Nanobody mutations at the surface of a rhodanese domain-containing protein

The surface covered by this nanobody combined a strand near the target's N-terminus, a helical face with hydrophobic and basic side chains, and a neighboring loop. The target was a rhodanese domain-containing protein from Pseudomonadota. All structures, and all gains or losses in binding, were computational estimates rather than measurements.

Target sequence: MSDKILHELSPTEVKAKMDAGEVVVIDVREPREYGAERIPGAFNFPLSTFDASALPTGGKPVILHCGVGKRSAMAAQKCFDGGAAEATHMAGGLGEWKQAGLPLIVTDPETGQPELKG

Starting nanobody: QVQLVESGGGMVQPGGSLRLSCAASGFSGRILFDSWVRRAPGKGPEWVSDIDDDGGDTYYADSVKGRFTISRDNAKNTLYLQMNSLKPEDTALYYCVKAHLESNRMRHSWGQGTQVTVSS

Backbone model:
Amino acid sequence: MSDKILHELSPTEVKAKMDAGEVVVIDVREPREYGAERIPGAFNFPLSTFDASALPTGGKPVILHCGVGKRSAMAAQKCFDGGAAEATHMAGGLGEWKQAGLPLIVTDPETGQPELKG
Amino acid sequence: QVQLVESGGGMVQPGGSLRLSCAASGFSGRILFDSWVRRAPGKGPEWVSDIDDDGGDTYYADSVKGRFTISRDNAKNTLYLQMNSLKPEDTALYYCVKAHLESNRMRHSWGQGTQVTVSS
Repeated sequence: MSDKILHELSPTEVKAKMDAGEVVVIDVREPREYGAERIPGAFNFPLSTFDASALPTGGKPVILHCGVGKRSAMAAQKCFDGGAAEATHMAGGLGEWKQAGLPLIVTDPETGQPELKG
Repeated sequence: QVQLVESGGGMVQPGGSLRLSCAASGFSGRILFDSWVRRAPGKGPEWVSDIDDDGGDTYYADSVKGRFTISRDNAKNTLYLQMNSLKPEDTALYYCVKAHLESNRMRHSWGQGTQVTVSS
């Protein structure tokens, strides 16, 4: 029970792994949050309907993230409940990603057009 | 010294309401989220609800959706569970649980539990 491991990676570590094609990044925020702003290349798997058995592992390690690192820890717990011994999430979530100046897709609220920032 | 103290349980008739409280003190490390978990007689633990430690996002088991509301008061470091429209199958010992991270290990701290009994 107490042996479940939650690995934390910094936003720069996650960015490097994404650039290398080594991981799948899963955003567990709600669809309206994901649509408003998101990490390029991340997939949306909202915590509200999260099913650990349906995660798209694709033969690559999954990194979970949310806004600040709390909902992604809840998602990790759901993975543990489904039998996983380990899970990985991005420490500080999208908040720390933005503070690090990393690339972000943001939807312009007036035009509805996505644009890359950072 | 980590301590979680639940209160607010009792006996109530079907259709009634109760509000559970959980006062927390002595925590170190990084708090991730809070939960309510219940254990009915002769059964294993059943997850009821989660809330992040800032009170922003809540999540419920299907069996309690629409009837139970989790909340917290960060100033008092207290977790709540408002239980409405109670049914006999809600009879259980209710625990508050804090998930926290120590090094890379997710740990759970449990209170002693507060009994809720729903019977006519």

In the starting model, the binder's CDR3 loop paired with the backbone of target K4 and L6 and reached across to the helix at Q77 and F80. CDR1 covered target A73, M74 and Q77, while CDR2 met K70, R71 and the loop at L47 and S48. Below, mutated positions always belong to the binder, and the residues they touched to the target.

The first variant was D57G+N104F. D57 had formed a salt bridge with R71, and N104 a backbone hydrogen bond with L6. The predicted call was worse. F104 kept the backbone bond and binder R105 settled against D3, but G57 had no stable partner. Uncovering R71 may have been the cost.

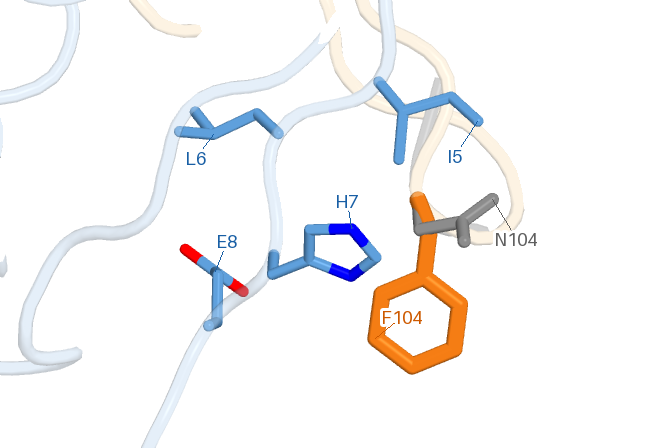
N104F beside target I5, L6, H7 and E8, with the old side chain gray, the new one orange and target residues blue. Here and below, any dashes link polar atoms that lie close in one sampled model; the text goes by what most predictions agree on, which may be fewer bonds.

A99V+M106Q changed A99, which had no lasting contact, and M106, which lay against A73, Q77 and F80 while its backbone paired with K4. Modelled with the target, this variant seemed a much weaker binder. It found no reliable pose, possibly because a polar amide suited that largely hydrophobic patch less well than methionine.

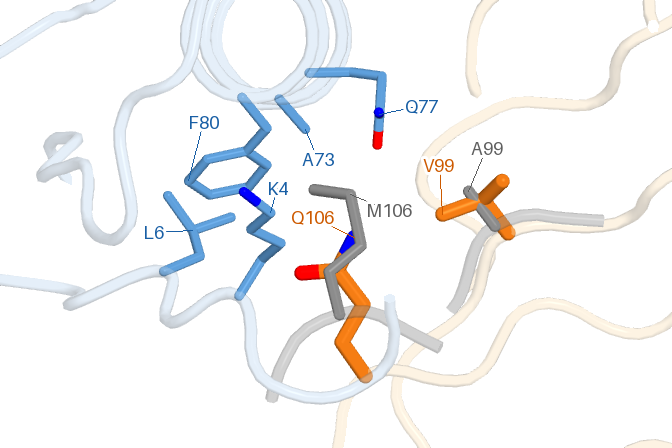
M106Q and A99V overlaid on the earlier pose, near target A73, Q77 and F80.

D34M+M106R replaced the same methionine, along with D34, which made no stable contact. Introduced into the binder, the pair was predicted to impair binding severely. No dependable binding position emerged. Placing a charge against A73 and F80 was a plausible cause, although D34M could have contributed.

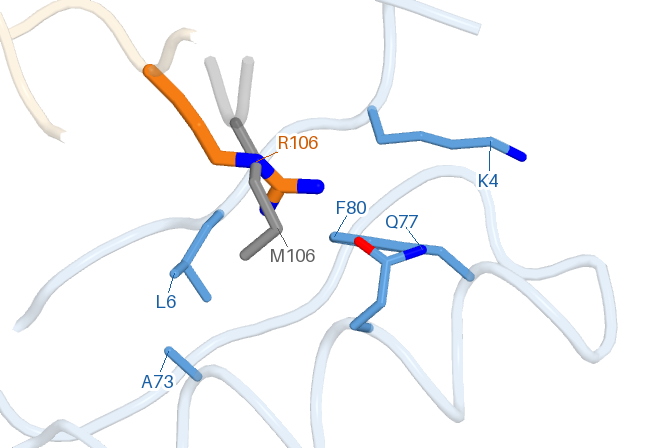
M106R overlaid on the earlier pose, near target L6, A73 and F80.

I31Y+F33L altered CDR1, where I31 had made a backbone hydrogen bond to K70 and F33 had covered A73, M74 and Q77. The pair likely disfavored complex formation strongly. The binder could not be placed with confidence. Leucine may have covered too little of the helix, or tyrosine may have crowded the loop.

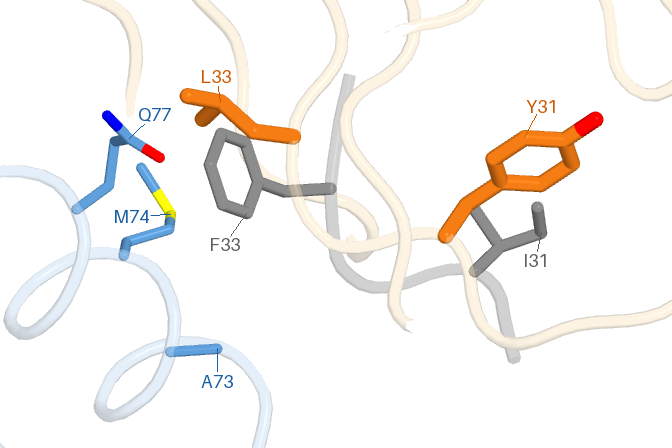
F33L and I31Y with target A73, M74 and Q77.

D57F+R105V replaced the aspartate paired with R71 and an arginine that only grazed D3, K4 and I5. Against the starting design, still the best so far, predicted binding was stronger, and both mutations were carried forward. F57 rested against R71, V105 against D3, and binder H108 gained contact with M1. An aromatic ring can lie favorably along arginine, which may have compensated for the salt bridge, but neither mutation was tested alone.

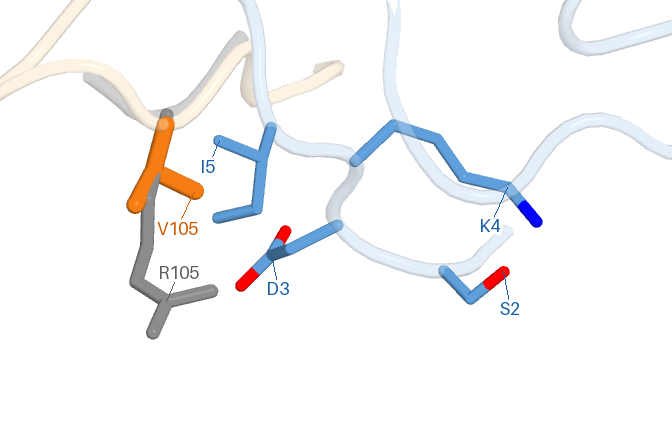
R105V beside target S2, D3, K4 and I5.

Next came L101Y+H108N. L101 had touched L6 and E8, while H108 had touched M1 and hydrogen-bonded to Q77. The modelled grip was tighter than before, and both mutations were kept. Y101 preserved the packing and added a hydrogen bond to the L6 backbone, N108 retained the Q77 bond, and binder M106 now reached L6. Firmer anchoring of the strand was a likely explanation.

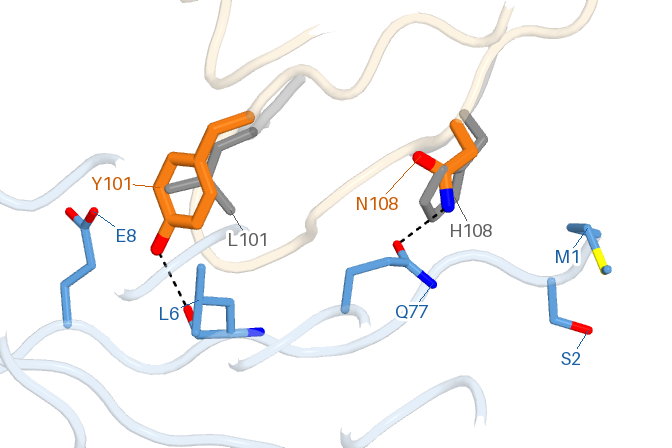
H108N and L101Y with target M1, L6, E8 and Q77.

D52P+Y59W changed CDR2, where D52 had brushed K70 and M74, and Y59 had nestled among L47, S48, R71 and M74. The computed verdict was far worse. No trustworthy pose remained to inspect. Proline might have distorted the loop, or tryptophan might have been too bulky for the tyrosine's site.

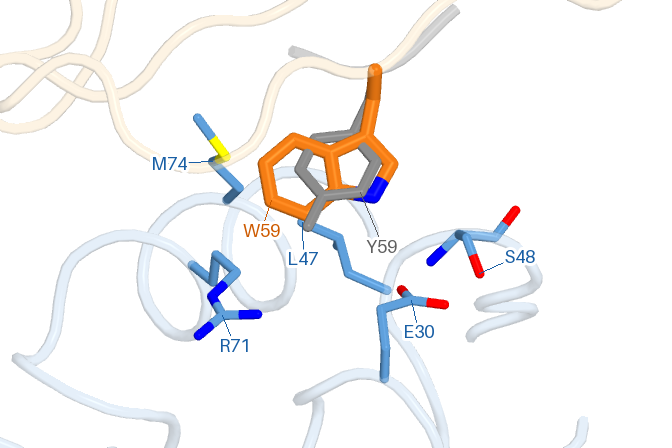
Y59W among target E30, L47, S48, R71 and M74.

D52T+D54T removed the aspartate lightly touching K70 and M74 and another that had no steady partner. In the modelled complex, this variant appeared to bind much more weakly. Its placement was uncertain, and the sparse original contacts did not explain the loss. Negative charge near K70, or the loop's shape, may have mattered.

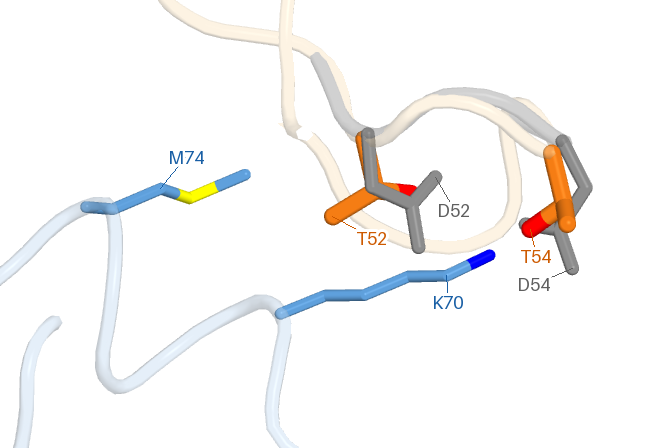
D52T and D54T overlaid on the earlier pose, near target K70 and M74.

F33W+V105H enlarged the ring lying on A73, M74 and Q77 and replaced the valine against D3. Once introduced, these mutations greatly impaired predicted binding. Both new residues kept the old partners, and binder D54 gained a salt bridge with K70. However, binder L32 lost contact with A73, D50 with M74, and Y59 with S48, suggesting that the larger ring pushed its neighbors off the target.

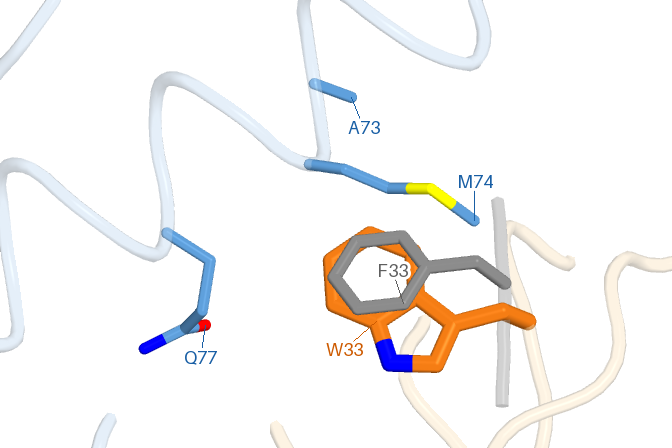
F33W against target A73, M74 and Q77.

L32D+F33Q replaced L32, which had rested on A73, and the adjacent phenylalanine on the helix. Complex formation was expected to be far less favorable. The model settled on no convincing arrangement. Charged and polar groups probably made poor cover for A73 and M74, since they would have to shed water with little in return.

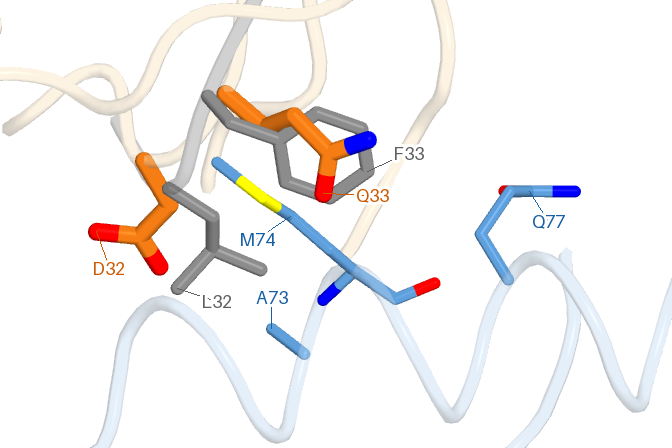
F33Q and L32D overlaid on the earlier pose, near target A73, M74 and Q77.

F33N+F57S exchanged the ring over A73, M74 and Q77 and the ring against R71 for small polar side chains. Compared with the best design so far, computed binding was much weaker. The pose was unresolved, and lost aromatic packing at either site could have been responsible.

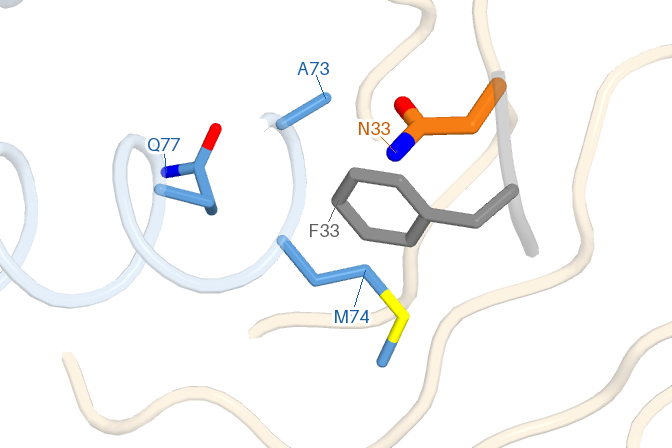
F33N with target A73, M74 and Q77.

In Y101L+N104G, the outgoing tyrosine had touched L6 and E8, and both outgoing residues had hydrogen-bonded to the L6 backbone. The predicted grip was looser than before. G104 kept its backbone bond, while L101 kept the packing but lost the hydrogen bond. This pointed to a role for the tyrosine hydroxyl, though glycine's flexibility might also have hurt.

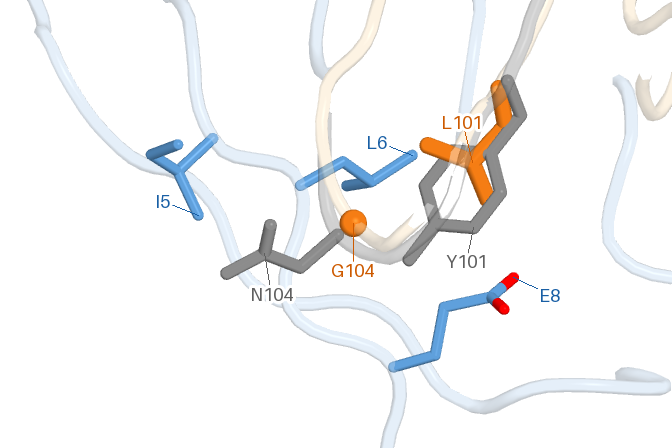
Y101L and N104G beside target I5, L6 and E8.

Y101N+N104Y changed the same partners of L6, effectively swapping their side chains. The predicted call was far worse. Y104 held the backbone bond and added contact with H7 and E8, but N101 only skimmed L6 and E8. A ring at 104 apparently could not substitute for one at 101.

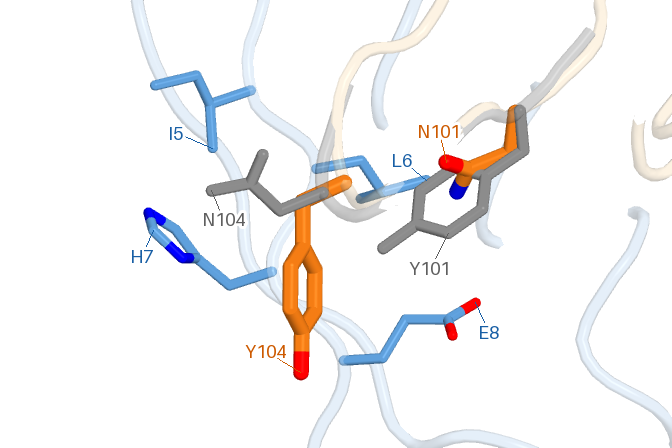
N104Y and Y101N beside target I5, L6, H7 and E8.

Y101A+N108S shortened the tyrosine on L6 and E8 and the asparagine bonded to Q77. Modelled on the target, the variant looked like a much weaker binder. S108 still bonded to Q77 and binder D54 gained a salt bridge with K70, but A101 made no lasting contact. The vacated space on the strand was the likelier cause.

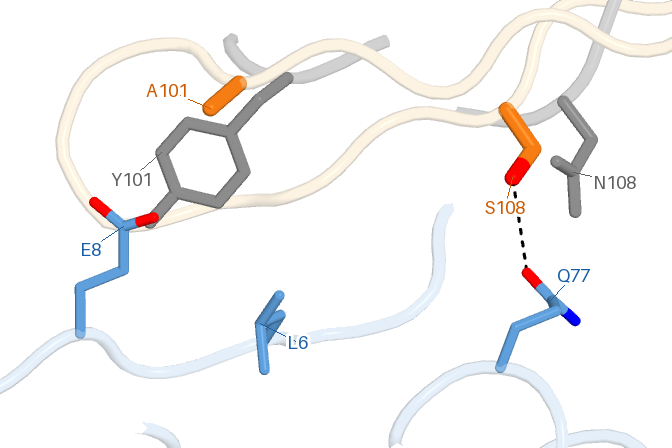
N108S and Y101A with target L6, E8 and Q77.

D53Y+F57Q replaced D53, which had formed a salt bridge with K70, and F57, which had lain against R71. In this binder, the pair was computed to impair binding heavily. No reliable complex emerged, perhaps because the interactions with these neighboring basic residues were disturbed together.

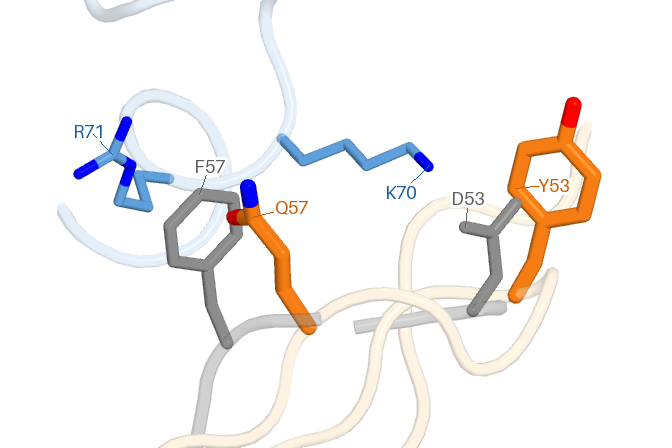
F57Q and D53Y with target K70 and R71.

N104W+M106E changed the residues that paired with the backbone of L6 and K4, with M106 also touching L6, Q77 and F80. The mutations likely made complex formation far less favorable. The binder's position was left in doubt. Glutamate probably fitted the methionine's hydrophobic site poorly, though the tryptophan's effect could not be separated.

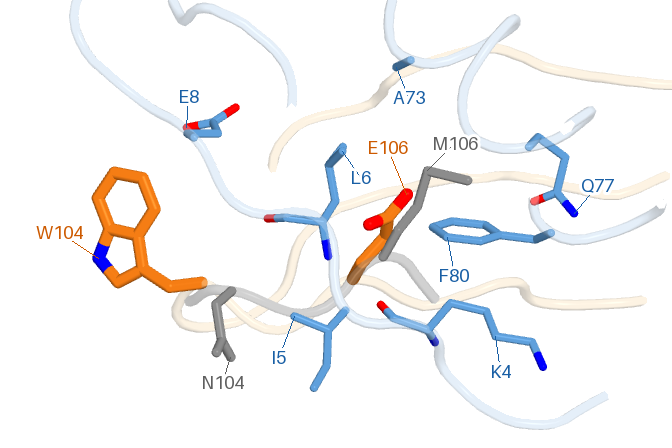
M106E and N104W overlaid on the earlier pose, near target K4, L6, Q77 and F80.

I31E+V105R replaced I31, by then without a steady contact, and returned the valine against D3 to arginine. Versus the best design so far, predicted binding was stronger, and both mutations were carried forward. R105 lay along K4 and I5, while E31 only grazed K70. Binder Y59 gained a hydrogen bond to E30, and binder M106 regained A73. Better strand coverage and charge attraction toward K70 could each have helped.

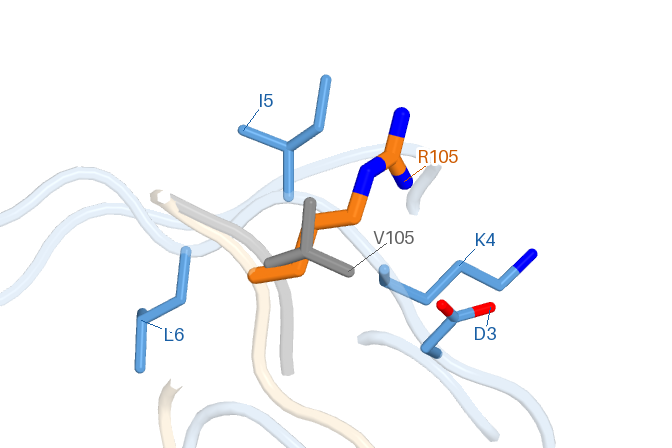
V105R beside target D3, K4, I5 and L6.

Y59T+N104Y altered Y59, which had bonded to E30 and touched L47, S48, R71 and M74, and N104, the backbone partner of L6. The computed call was far worse. Y104 kept the backbone bond and binder F57 reached L47, but T59 made only glancing contact with S48. Threonine was presumably too short to span the site.

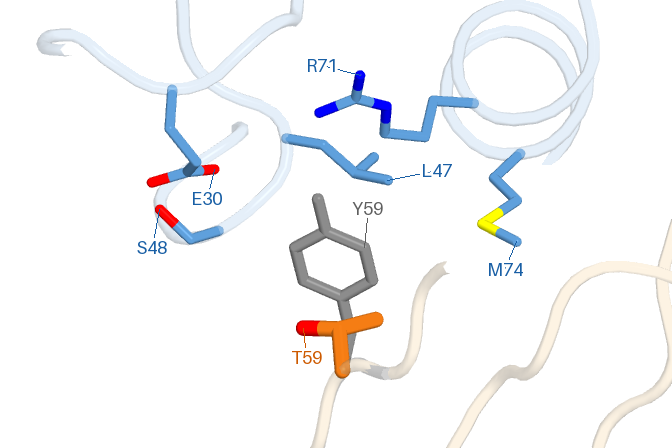
Y59T among target E30, L47, S48, R71 and M74.

Y101L+M106R replaced the tyrosine on L6 and E8 and the methionine among L6, A73, Q77 and F80. As modelled, the variant seemed a far weaker binder. L101 lacked the hydrogen bond to L6, and binder Y59 lost its bond to E30, although binder N104 gained contact with I5. R106 kept its backbone pairing, touched K4 and F80 and bonded to Q77, but left L6 and A73. The new contacts apparently did not repay the lost packing and bonds.

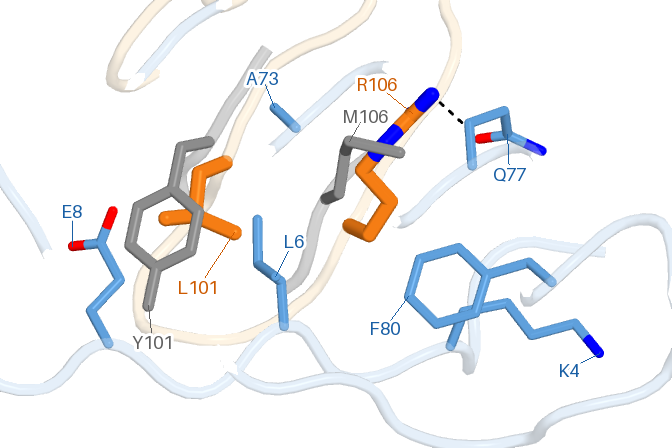
M106R and Y101L with target K4, L6, E8, A73, Q77 and F80.

The best design overall carried I31E+D57F+L101Y+H108N, with position 105 back at its original arginine. It was predicted to bind far better than the start, with a confidently modelled interface.

Final nanobody: QVQLVESGGGMVQPGGSLRLSCAASGFSGRELFDSWVRRAPGKGPEWVSDIDDDGGFTYYADSVKGRFTISRDNAKNTLYLQMNSLKPEDTALYYCVKAHYESNRMRNSWGQGTQVTVSS

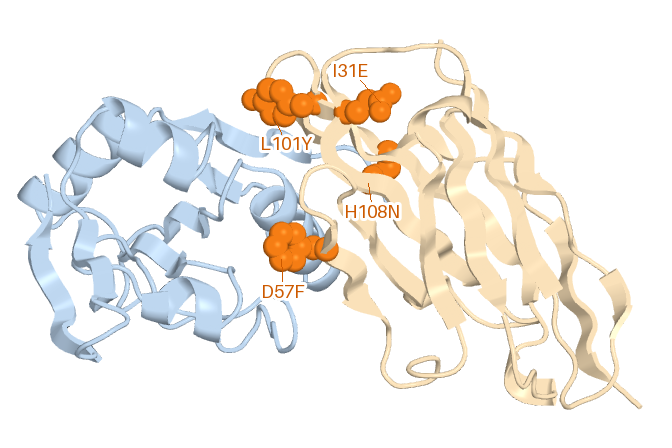
The final complex, with the target pale blue, the binder pale orange and side chains that differ from the start as orange spheres.

Because mutations came in pairs, preferences at single positions remained inferences. Along the target's strand, the predictions favored backbone pairing through binder positions 104 and 106, a tyrosine at 101 that both packed and hydrogen-bonded, and a flexible, nonpolar methionine at 106 reaching the helix. On the helix and adjoining loop, they favored hydrophobic L32, a phenylalanine-sized ring at 33, an aromatic ring at 57 against target R71, and tyrosine at 59 reaching target E30. Asparagine at 108 sufficed to bond with target Q77.

Around this core, the favored design matched charges, setting binder R30 against target E8, binder R107 against target D3, and an acidic CDR2 against target K70, with D54 supplying that salt bridge in the final model. The predictions argued against variants that put polar or charged residues at 106, shrank or enlarged F33, replaced Y59 or Y101, or removed aspartates from positions 52 to 54.